Scientist: Which surface of the bacterial ribonuclease VapC does this nanobody cover?

The target sequence is: MSWLLDTNVLSEPHQRTPNRKVMDWLDAQPEAEMFVCAITLGELQSGAARLPEGPKRRRLLNWLNNDLRQRFAGRILPVDERVSLAWGNLLAANWRQPLPTVDSLIAATALAHGLTLATRNTQDMARTGASLFNPWEE

The starting binder is: EVQLVESGGGLVQTGDSLRLSCAASGSGLKFRQMAWFRQAPGKQRELVARVRGDSSKEYADFAKVRFTISRDTAKQTVYLQMSSLRPEDTAVYYCAVQRRLLNYWGQGTQVTVSS

Computed backbone of the complex, before any changes:
Amino acid sequence: MSWLLDTNVLSEPHQRTPNRKVMDWLDAQPEAEMFVCAITLGELQSGAARLPEGPKRRRLLNWLNNDLRQRFAGRILPVDERVSLAWGNLLAANWRQPLPTVDSLIAATALAHGLTLATRNTQDMARTGASLFNPWEE
Amino acid sequence: EVQLVESGGGLVQTGDSLRLSCAASGSGLKFRQMAWFRQAPGKQRELVARVRGDSSKEYADFAKVRFTISRDTAKQTVYLQMSSLRPEDTAVYYCAVQRRLLNYWGQGTQVTVSS
Repeated sequence: MSWLLDTNVLSEPHQRTPNRKVMDWLDAQPEAEMFVCAITLGELQSGAARLPEGPKRRRLLNWLNNDLRQRFAGRILPVDERVSLAWGNLLAANWRQPLPTVDSLIAATALAHGLTLATRNTQDMARTGASLFNPWEE
Repeated sequence: EVQLVESGGGLVQTGDSLRLSCAASGSGLKFRQMAWFRQAPGKQRELVARVRGDSSKEYADFAKVRFTISRDTAKQTVYLQMSSLRPEDTAVYYCAVQRRLLNYWGQGTQVTVSS
């Protein structure tokens, strides 16, 4: 099974006390089956860049640029034509109750590539039709 | 967790070969994605080679021709065979287990290549 990892899943290993269920789930999955949306890199960059200058900010930016991007080389999915068309279909299906833009782009990426979206925020994604998995829950 | 012990570093001359070893240990240890990284003075730690759980391999451009990563699953050991060594290969070489989206590092082994 192949996964699209959301920001909260990617961030969990870096928490002071990471959730054990999430860490066990990550440990059970081959990294070759894990994908990241390019939009999620933007979310991570924004989160790190908002921190004041200091060791934490430098650690997170270094991790993002010198570990995560290299680790996921070839598995960072762009918002390309394929994803954009899937996104358009998703917007049309939900025109009466619009989806948040970033969430809908991530869901469209999962739909376009046939991936299961691993996220804590399954409620926000429920209307997208993407396959969802919350590793915080069994 | 995982404990890693690198060995095989040392002082060698340009053109020499050297084999680095990384023994993984720990109760309940599962063999995972493992990698060699290196860090030259004043530089960031960089990937040299990786072996994945399915035994597929990835090499940095500088390593593709001269270096070979291999794994002995029975011994839980990963090797880096380095040939045609150059002064620019001088660095501390680190073994890592890559799991749970983290790197678990060994202590490193120094490789010094004299001209």

Colleague: A mostly helical patch, where hydrophobic target residues such as Leu10, Leu26 and Phe72 lie among charged ones, including Asp27, Glu31 and Arg71. Numbering is sequential along each chain, with no antibody scheme. All structures and outcomes here are computed predictions, untested by experiment.

Scientist: What does the binder mutation Arg50→Tyr do? This CDR2 arginine only grazes the target's Gln70 and Arg71.

Colleague: The variant is predicted to bind worse. Tyrosine packs against both and hydrogen-bonds to the Gln70 backbone, but other contacts shift. Binder Gln33 loses its hydrogen bond to target Glu31, and binder Arg52 approaches the like-charged target Arg75. Those costs may outweigh the gains.

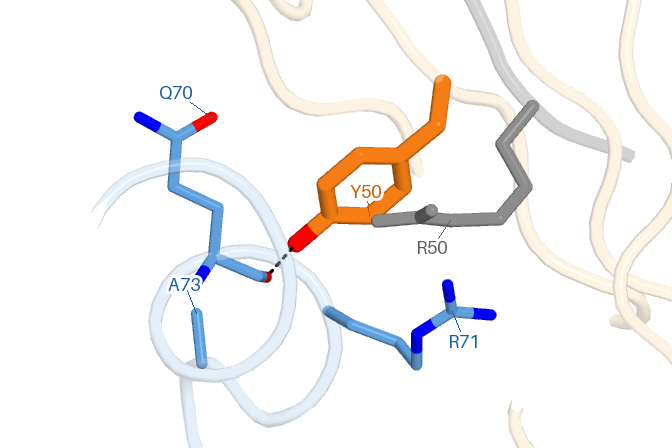
Arg50→Tyr near target Gln70, Arg71 and Ala73, with the old side chain gray, the new one orange and target residues blue. Throughout, dashed lines are the polar contacts of just the one model drawn; only those that persist from model to model count as bonds in the text.

Scientist: And Gln33→Ala in CDR1 with Arg100→Ser in CDR3? The glutamine hydrogen-bonds to target Glu31, while the arginine lies against Met23, Leu26 and Asp27.

Colleague: The modelled interface deteriorates. Alanine makes no lasting contact, and serine trades the packing for hydrogen bonds to target Asp27 and the Met23 backbone. Either shortened side chain could be responsible.

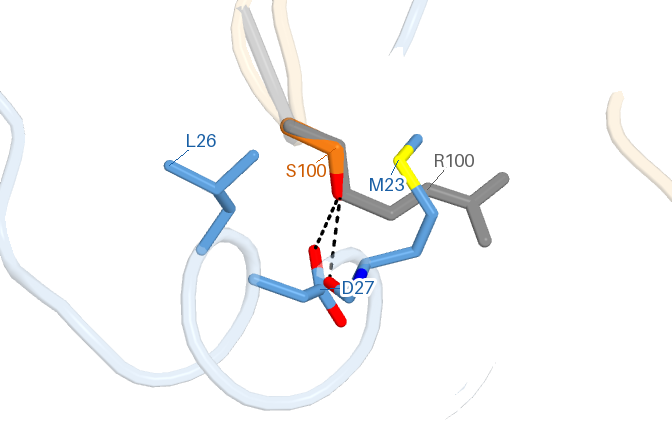
Arg100→Ser beside target Met23, Leu26 and Asp27.

Scientist: Binder Arg99, in CDR3, forms a salt bridge with target Asp27. What about Arg99→Asn?

Colleague: It is predicted to weaken binding greatly, and the binder cannot be placed reliably. A short, neutral amide cannot keep that salt bridge, which may be why.

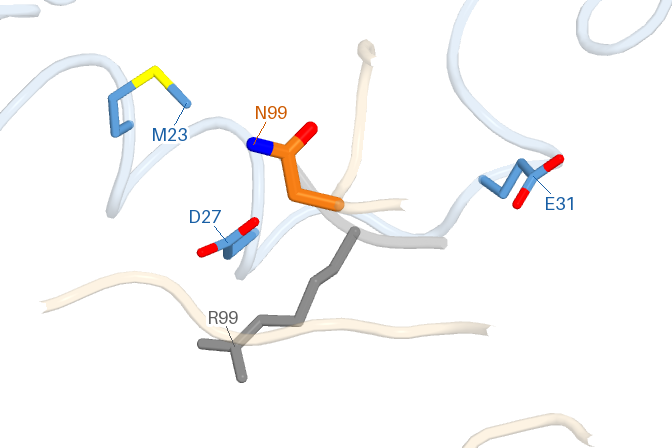
Arg99→Asn with target Met23, Asp27 and Glu31.

Scientist: In CDR1, Arg32 also forms a salt bridge with target Asp27, packing against it and hydrogen-bonding to its backbone. How does Arg32→Ser fare?

Colleague: The modelled interface improves greatly, making this the current lead. Serine has no persistent contact, and binder Asn103 loses its hydrogen bond to target Arg71, but binder Phe31 now rests on target Ala28, Gln29 and Pro30. Removing the long arginine plausibly lets the neighboring ring settle there.

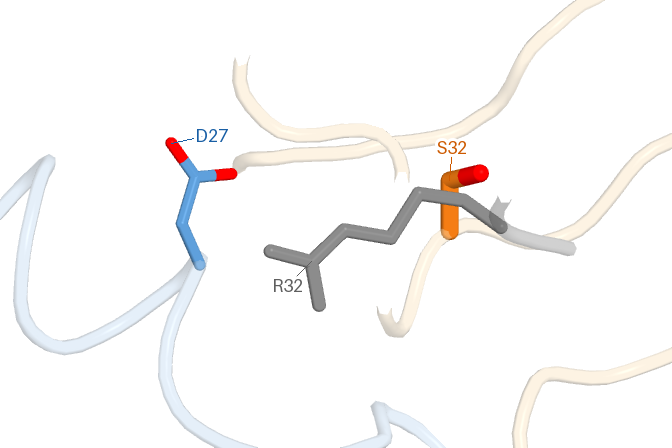
Arg32→Ser next to target Asp27.

Scientist: Keeping Ser32, what follows from Leu101→Asn? This CDR3 leucine contacts target Leu5, Leu10, Pro13, Leu26, Glu31 and Phe72.

Colleague: The calculation strongly disfavors it. No dependable binding arrangement emerges, probably because a polar amide gives up water for little return in that largely hydrophobic pocket.

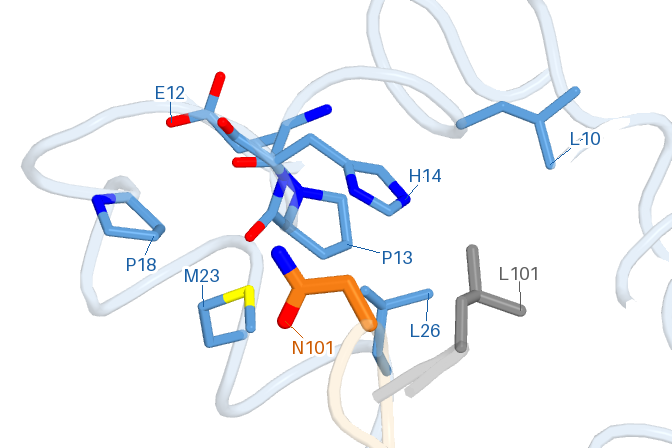
Leu101→Asn laid onto the earlier design's pose, among target Leu10, Glu12, Pro13, His14, Pro18, Met23 and Leu26.

Scientist: What about Arg50→Ser, where the arginine brushes target Gln70 and Arg71?

Colleague: This variant is predicted to bind far worse than the current lead, and its placement is uncertain. Such light contacts don't explain so large an effect.

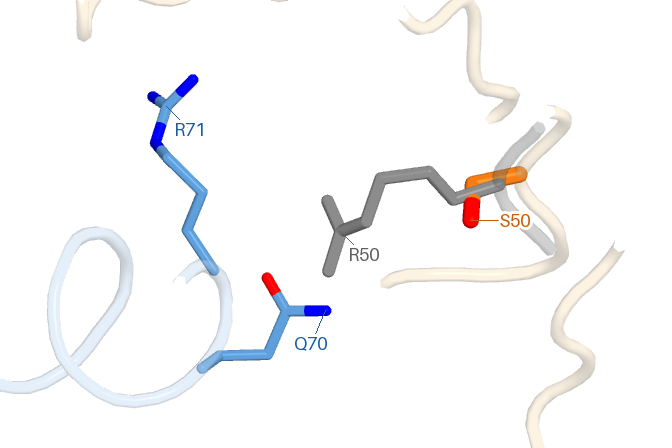
Arg50→Ser near target Gln70 and Arg71.

Scientist: And Phe31→Ser, replacing the CDR1 ring that covers target Ala28, Gln29 and Pro30?

Colleague: That is predicted to be very harmful. Serine hydrogen-bonds to the backbone of target Asp27, which apparently cannot make up for the ring's broad packing surface.

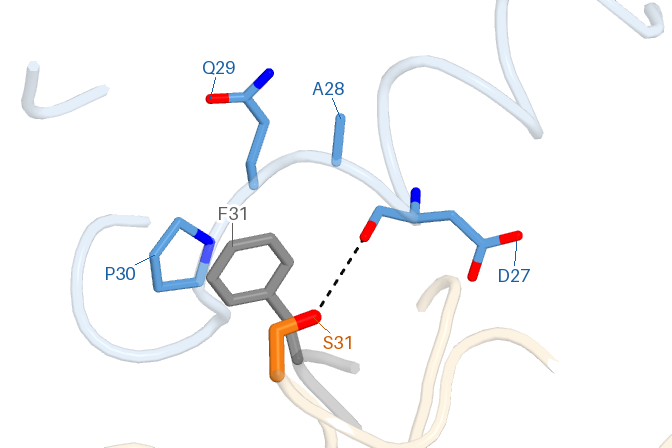
Phe31→Ser alongside target Asp27, Ala28, Gln29 and Pro30.

Scientist: Suppose Phe31→Ile comes with Gln98→Asp in CDR3. The ring covers that same stretch, and the glutamine leans on target Arg71.

Colleague: The modelled interface deteriorates sharply, leaving no trustworthy contacts to read. Branched isoleucine may fit poorly where a flat ring lies, or aspartate may be too short to replace glutamine. The effects cannot be separated.

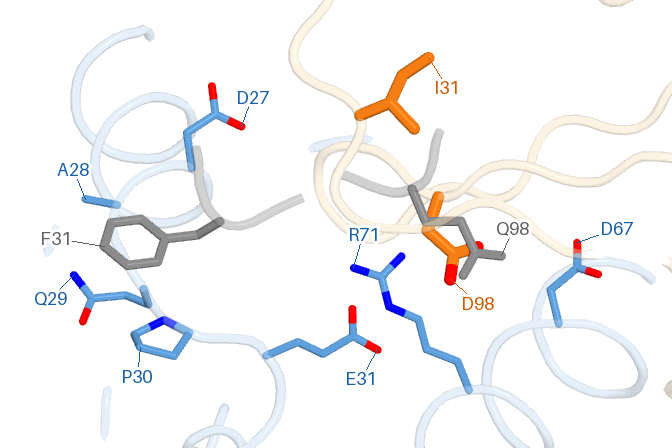
Gln98→Asp and Phe31→Ile with target Asp27 through Glu31, Asp67 and Arg71.

Scientist: Binder Arg52, in CDR2, sits near another positive charge, target Arg75. What does Arg52→Gln do?

Colleague: It is predicted to weaken binding. Glutamine only skims target Ala32. Removing the charge should ease repulsion, so the contacts leave this result unexplained.

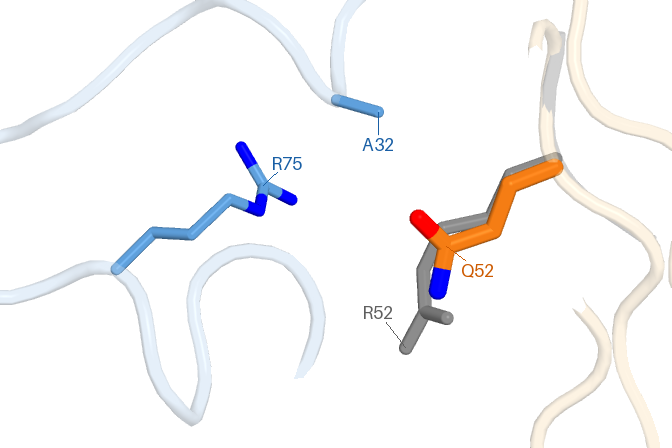
Arg52→Gln near target Ala32 and Arg75.

Scientist: How about Arg50→Glu, reversing the charge that lightly touches target Gln70 and Arg71?

Colleague: It is heavily disfavored by the calculation, with no clear docking position. An acid near target Arg71 looks complementary, but the binder's arginine may have a role beyond direct contact, perhaps supporting its own loops.

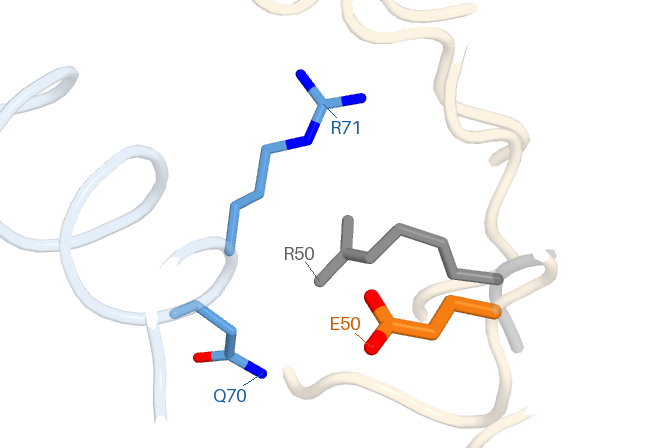
Arg50→Glu beside target Gln70 and Arg71.

Scientist: In CDR3, Leu102 rests on target Pro13, and its backbone hydrogen-bonds to target Arg71. What happens with Leu102→Phe?

Colleague: The variant is predicted to bind much worse. The ring reaches target Pro13, His14 and Trp63, while binder Leu101 gains backbone hydrogen bonds to target Trp63 and Arg71 but loses its packing against Glu31. The extra bulk may push the loop out of a better fit, despite the added contacts.

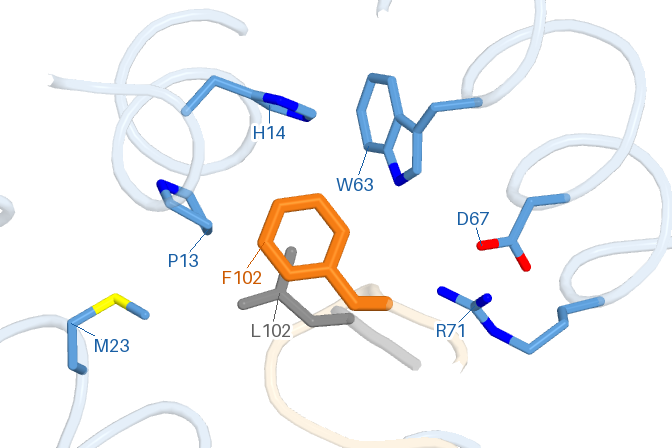
Leu102→Phe among target Pro13, His14, Met23, Trp63, Asp67 and Arg71.

Scientist: And Arg50→Leu together with Gln98→Asp? The arginine grazes target Gln70 and Arg71, and the glutamine packs against the latter.

Colleague: The pair is predicted to be very harmful, and the binder's position is unresolved. That fits the other replacements of binder Arg50, although Asp98 could also be responsible.

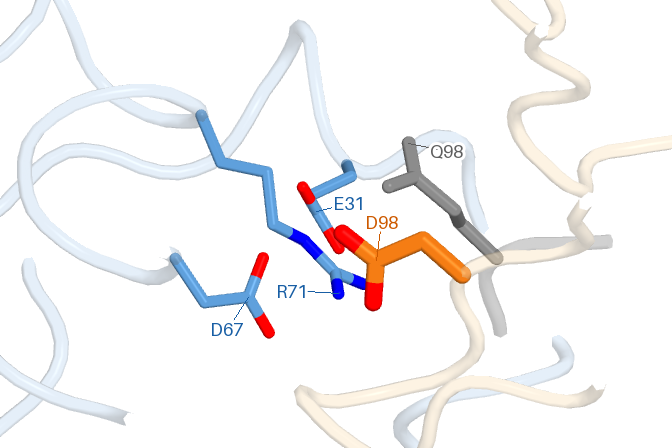
Gln98→Asp laid onto the earlier design's pose, near target Glu31, Asp67 and Arg71.

Scientist: What of Gln98→Tyr with Arg100→His? In the current lead, the glutamine contacts target Arg71, while the arginine lies against target Met23 and Asp27 and forms salt bridges with Asp24 and Asp27.

Colleague: Together they are predicted to weaken binding severely. No reliable complex emerges. Mostly neutral histidine would likely forfeit the salt bridges, and tyrosine may crowd its site, but neither effect is isolated.

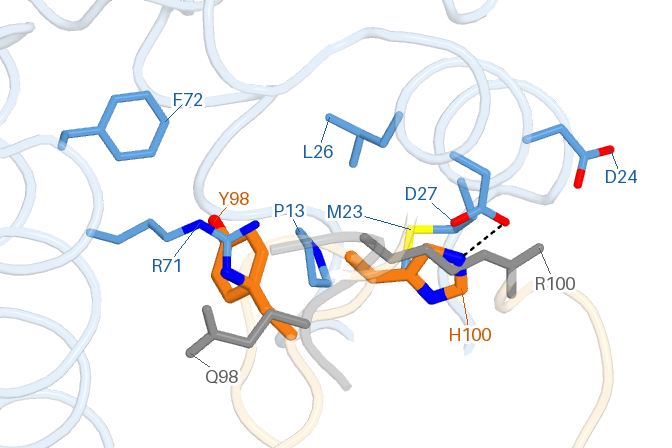
Arg100→His and Gln98→Tyr with target Pro13, Met23, Asp24, Leu26, Asp27, Arg71 and Phe72.

Scientist: Consider Arg99→Val with Leu102→Asp. The arginine pairs with target Asp27, and the leucine touches target Pro13 and, through its backbone, Arg71.

Colleague: The calculation strongly disfavors this variant and cannot settle where it sits. Losing the salt bridge or putting a charge against nonpolar proline could each contribute.

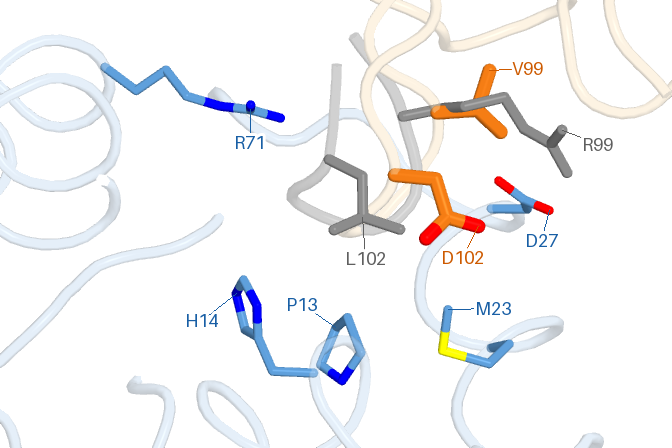
Leu102→Asp and Arg99→Val laid onto the earlier design's pose, with target Pro13, His14, Met23, Asp27 and Arg71.

Scientist: And Asp54→Asn with Arg99→Lys? The CDR2 aspartate brushes target Pro30 and Ala32, and the arginine has its salt bridge to Asp27.

Colleague: This variant is predicted to bind better and becomes the current lead. Lysine keeps the salt bridge, while asparagine lightly touches target Pro30, Ala32 and now Glu33. Removing a negative charge near that glutamate may help, or lysine may fit better. Neither mutation can take the credit alone.

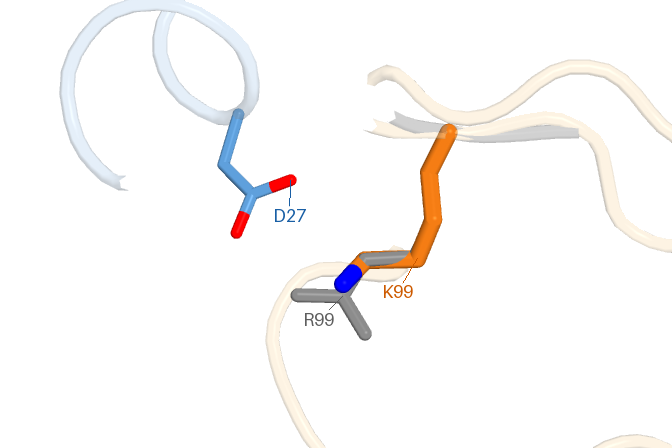
Arg99→Lys next to target Asp27.

Scientist: With those carried forward, what about Gly28→Tyr and Gln33→Lys in CDR1? The glycine just reaches target Asp27, and the glutamine packs against and hydrogen-bonds to Glu31.

Colleague: The modelled interface deteriorates greatly, and the binder's orientation is uncertain. Lysine might not reproduce glutamine's hydrogen-bond geometry despite its complementary charge, or the loop may need glycine's flexibility.

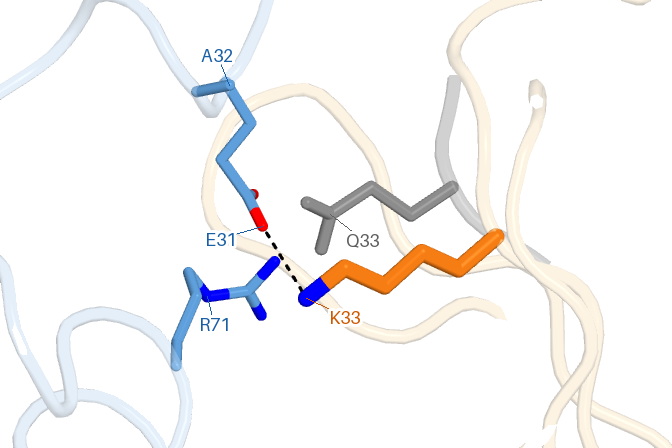
Gln33→Lys near target Glu31, Ala32 and Arg71.

Scientist: Which design comes out best overall?

Colleague: The one carrying Arg32→Ser, Asp54→Asn and Arg99→Lys. It is predicted to bind far better than the start, and its interface is modelled with confidence.

Its sequence is: EVQLVESGGGLVQTGDSLRLSCAASGSGLKFSQMAWFRQAPGKQRELVARVRGNSSKEYADFAKVRFTISRDTAKQTVYLQMSSLRPEDTAVYYCAVQKRLLNYWGQGTQVTVSS

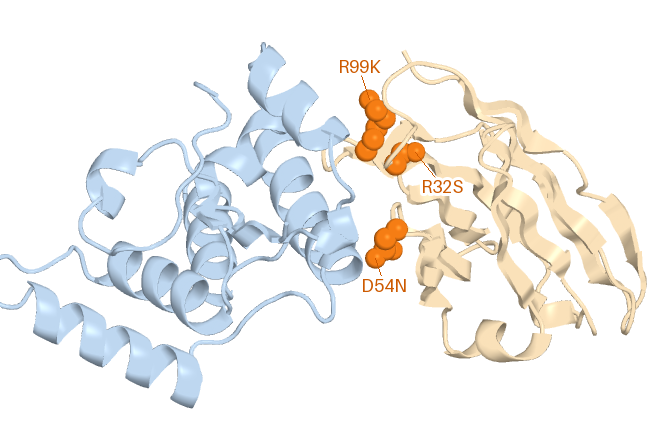
The whole final complex, with the target pale blue, the binder pale orange and side chains that differ from the start as orange spheres.

Scientist: So what does this target want from a binder?

Colleague: The predictions favor a CDR3 that places Leu101 in the hydrophobic pocket and Leu102 on target Pro13. Beside them, they favor positive side chains, with Lys99 pairing with target Asp27, and Arg100 with target Asp24 and Asp27. In CDR1, they favor aromatic Phe31 across target Ala28 to Pro30, with a small serine at binder position 32.

Neutral amides complete the modelled interface: binder Gln33 meets target Glu31, Gln98 meets target Arg71, and Asn103 meets target Asp67, though their individual importance is unresolved. The calculation also favors keeping binder Arg50 and Arg52, however modest their contacts look. It argues against polar replacements at binder positions 31 and 101, a bulky ring at 102, and losing the positive charge at 99.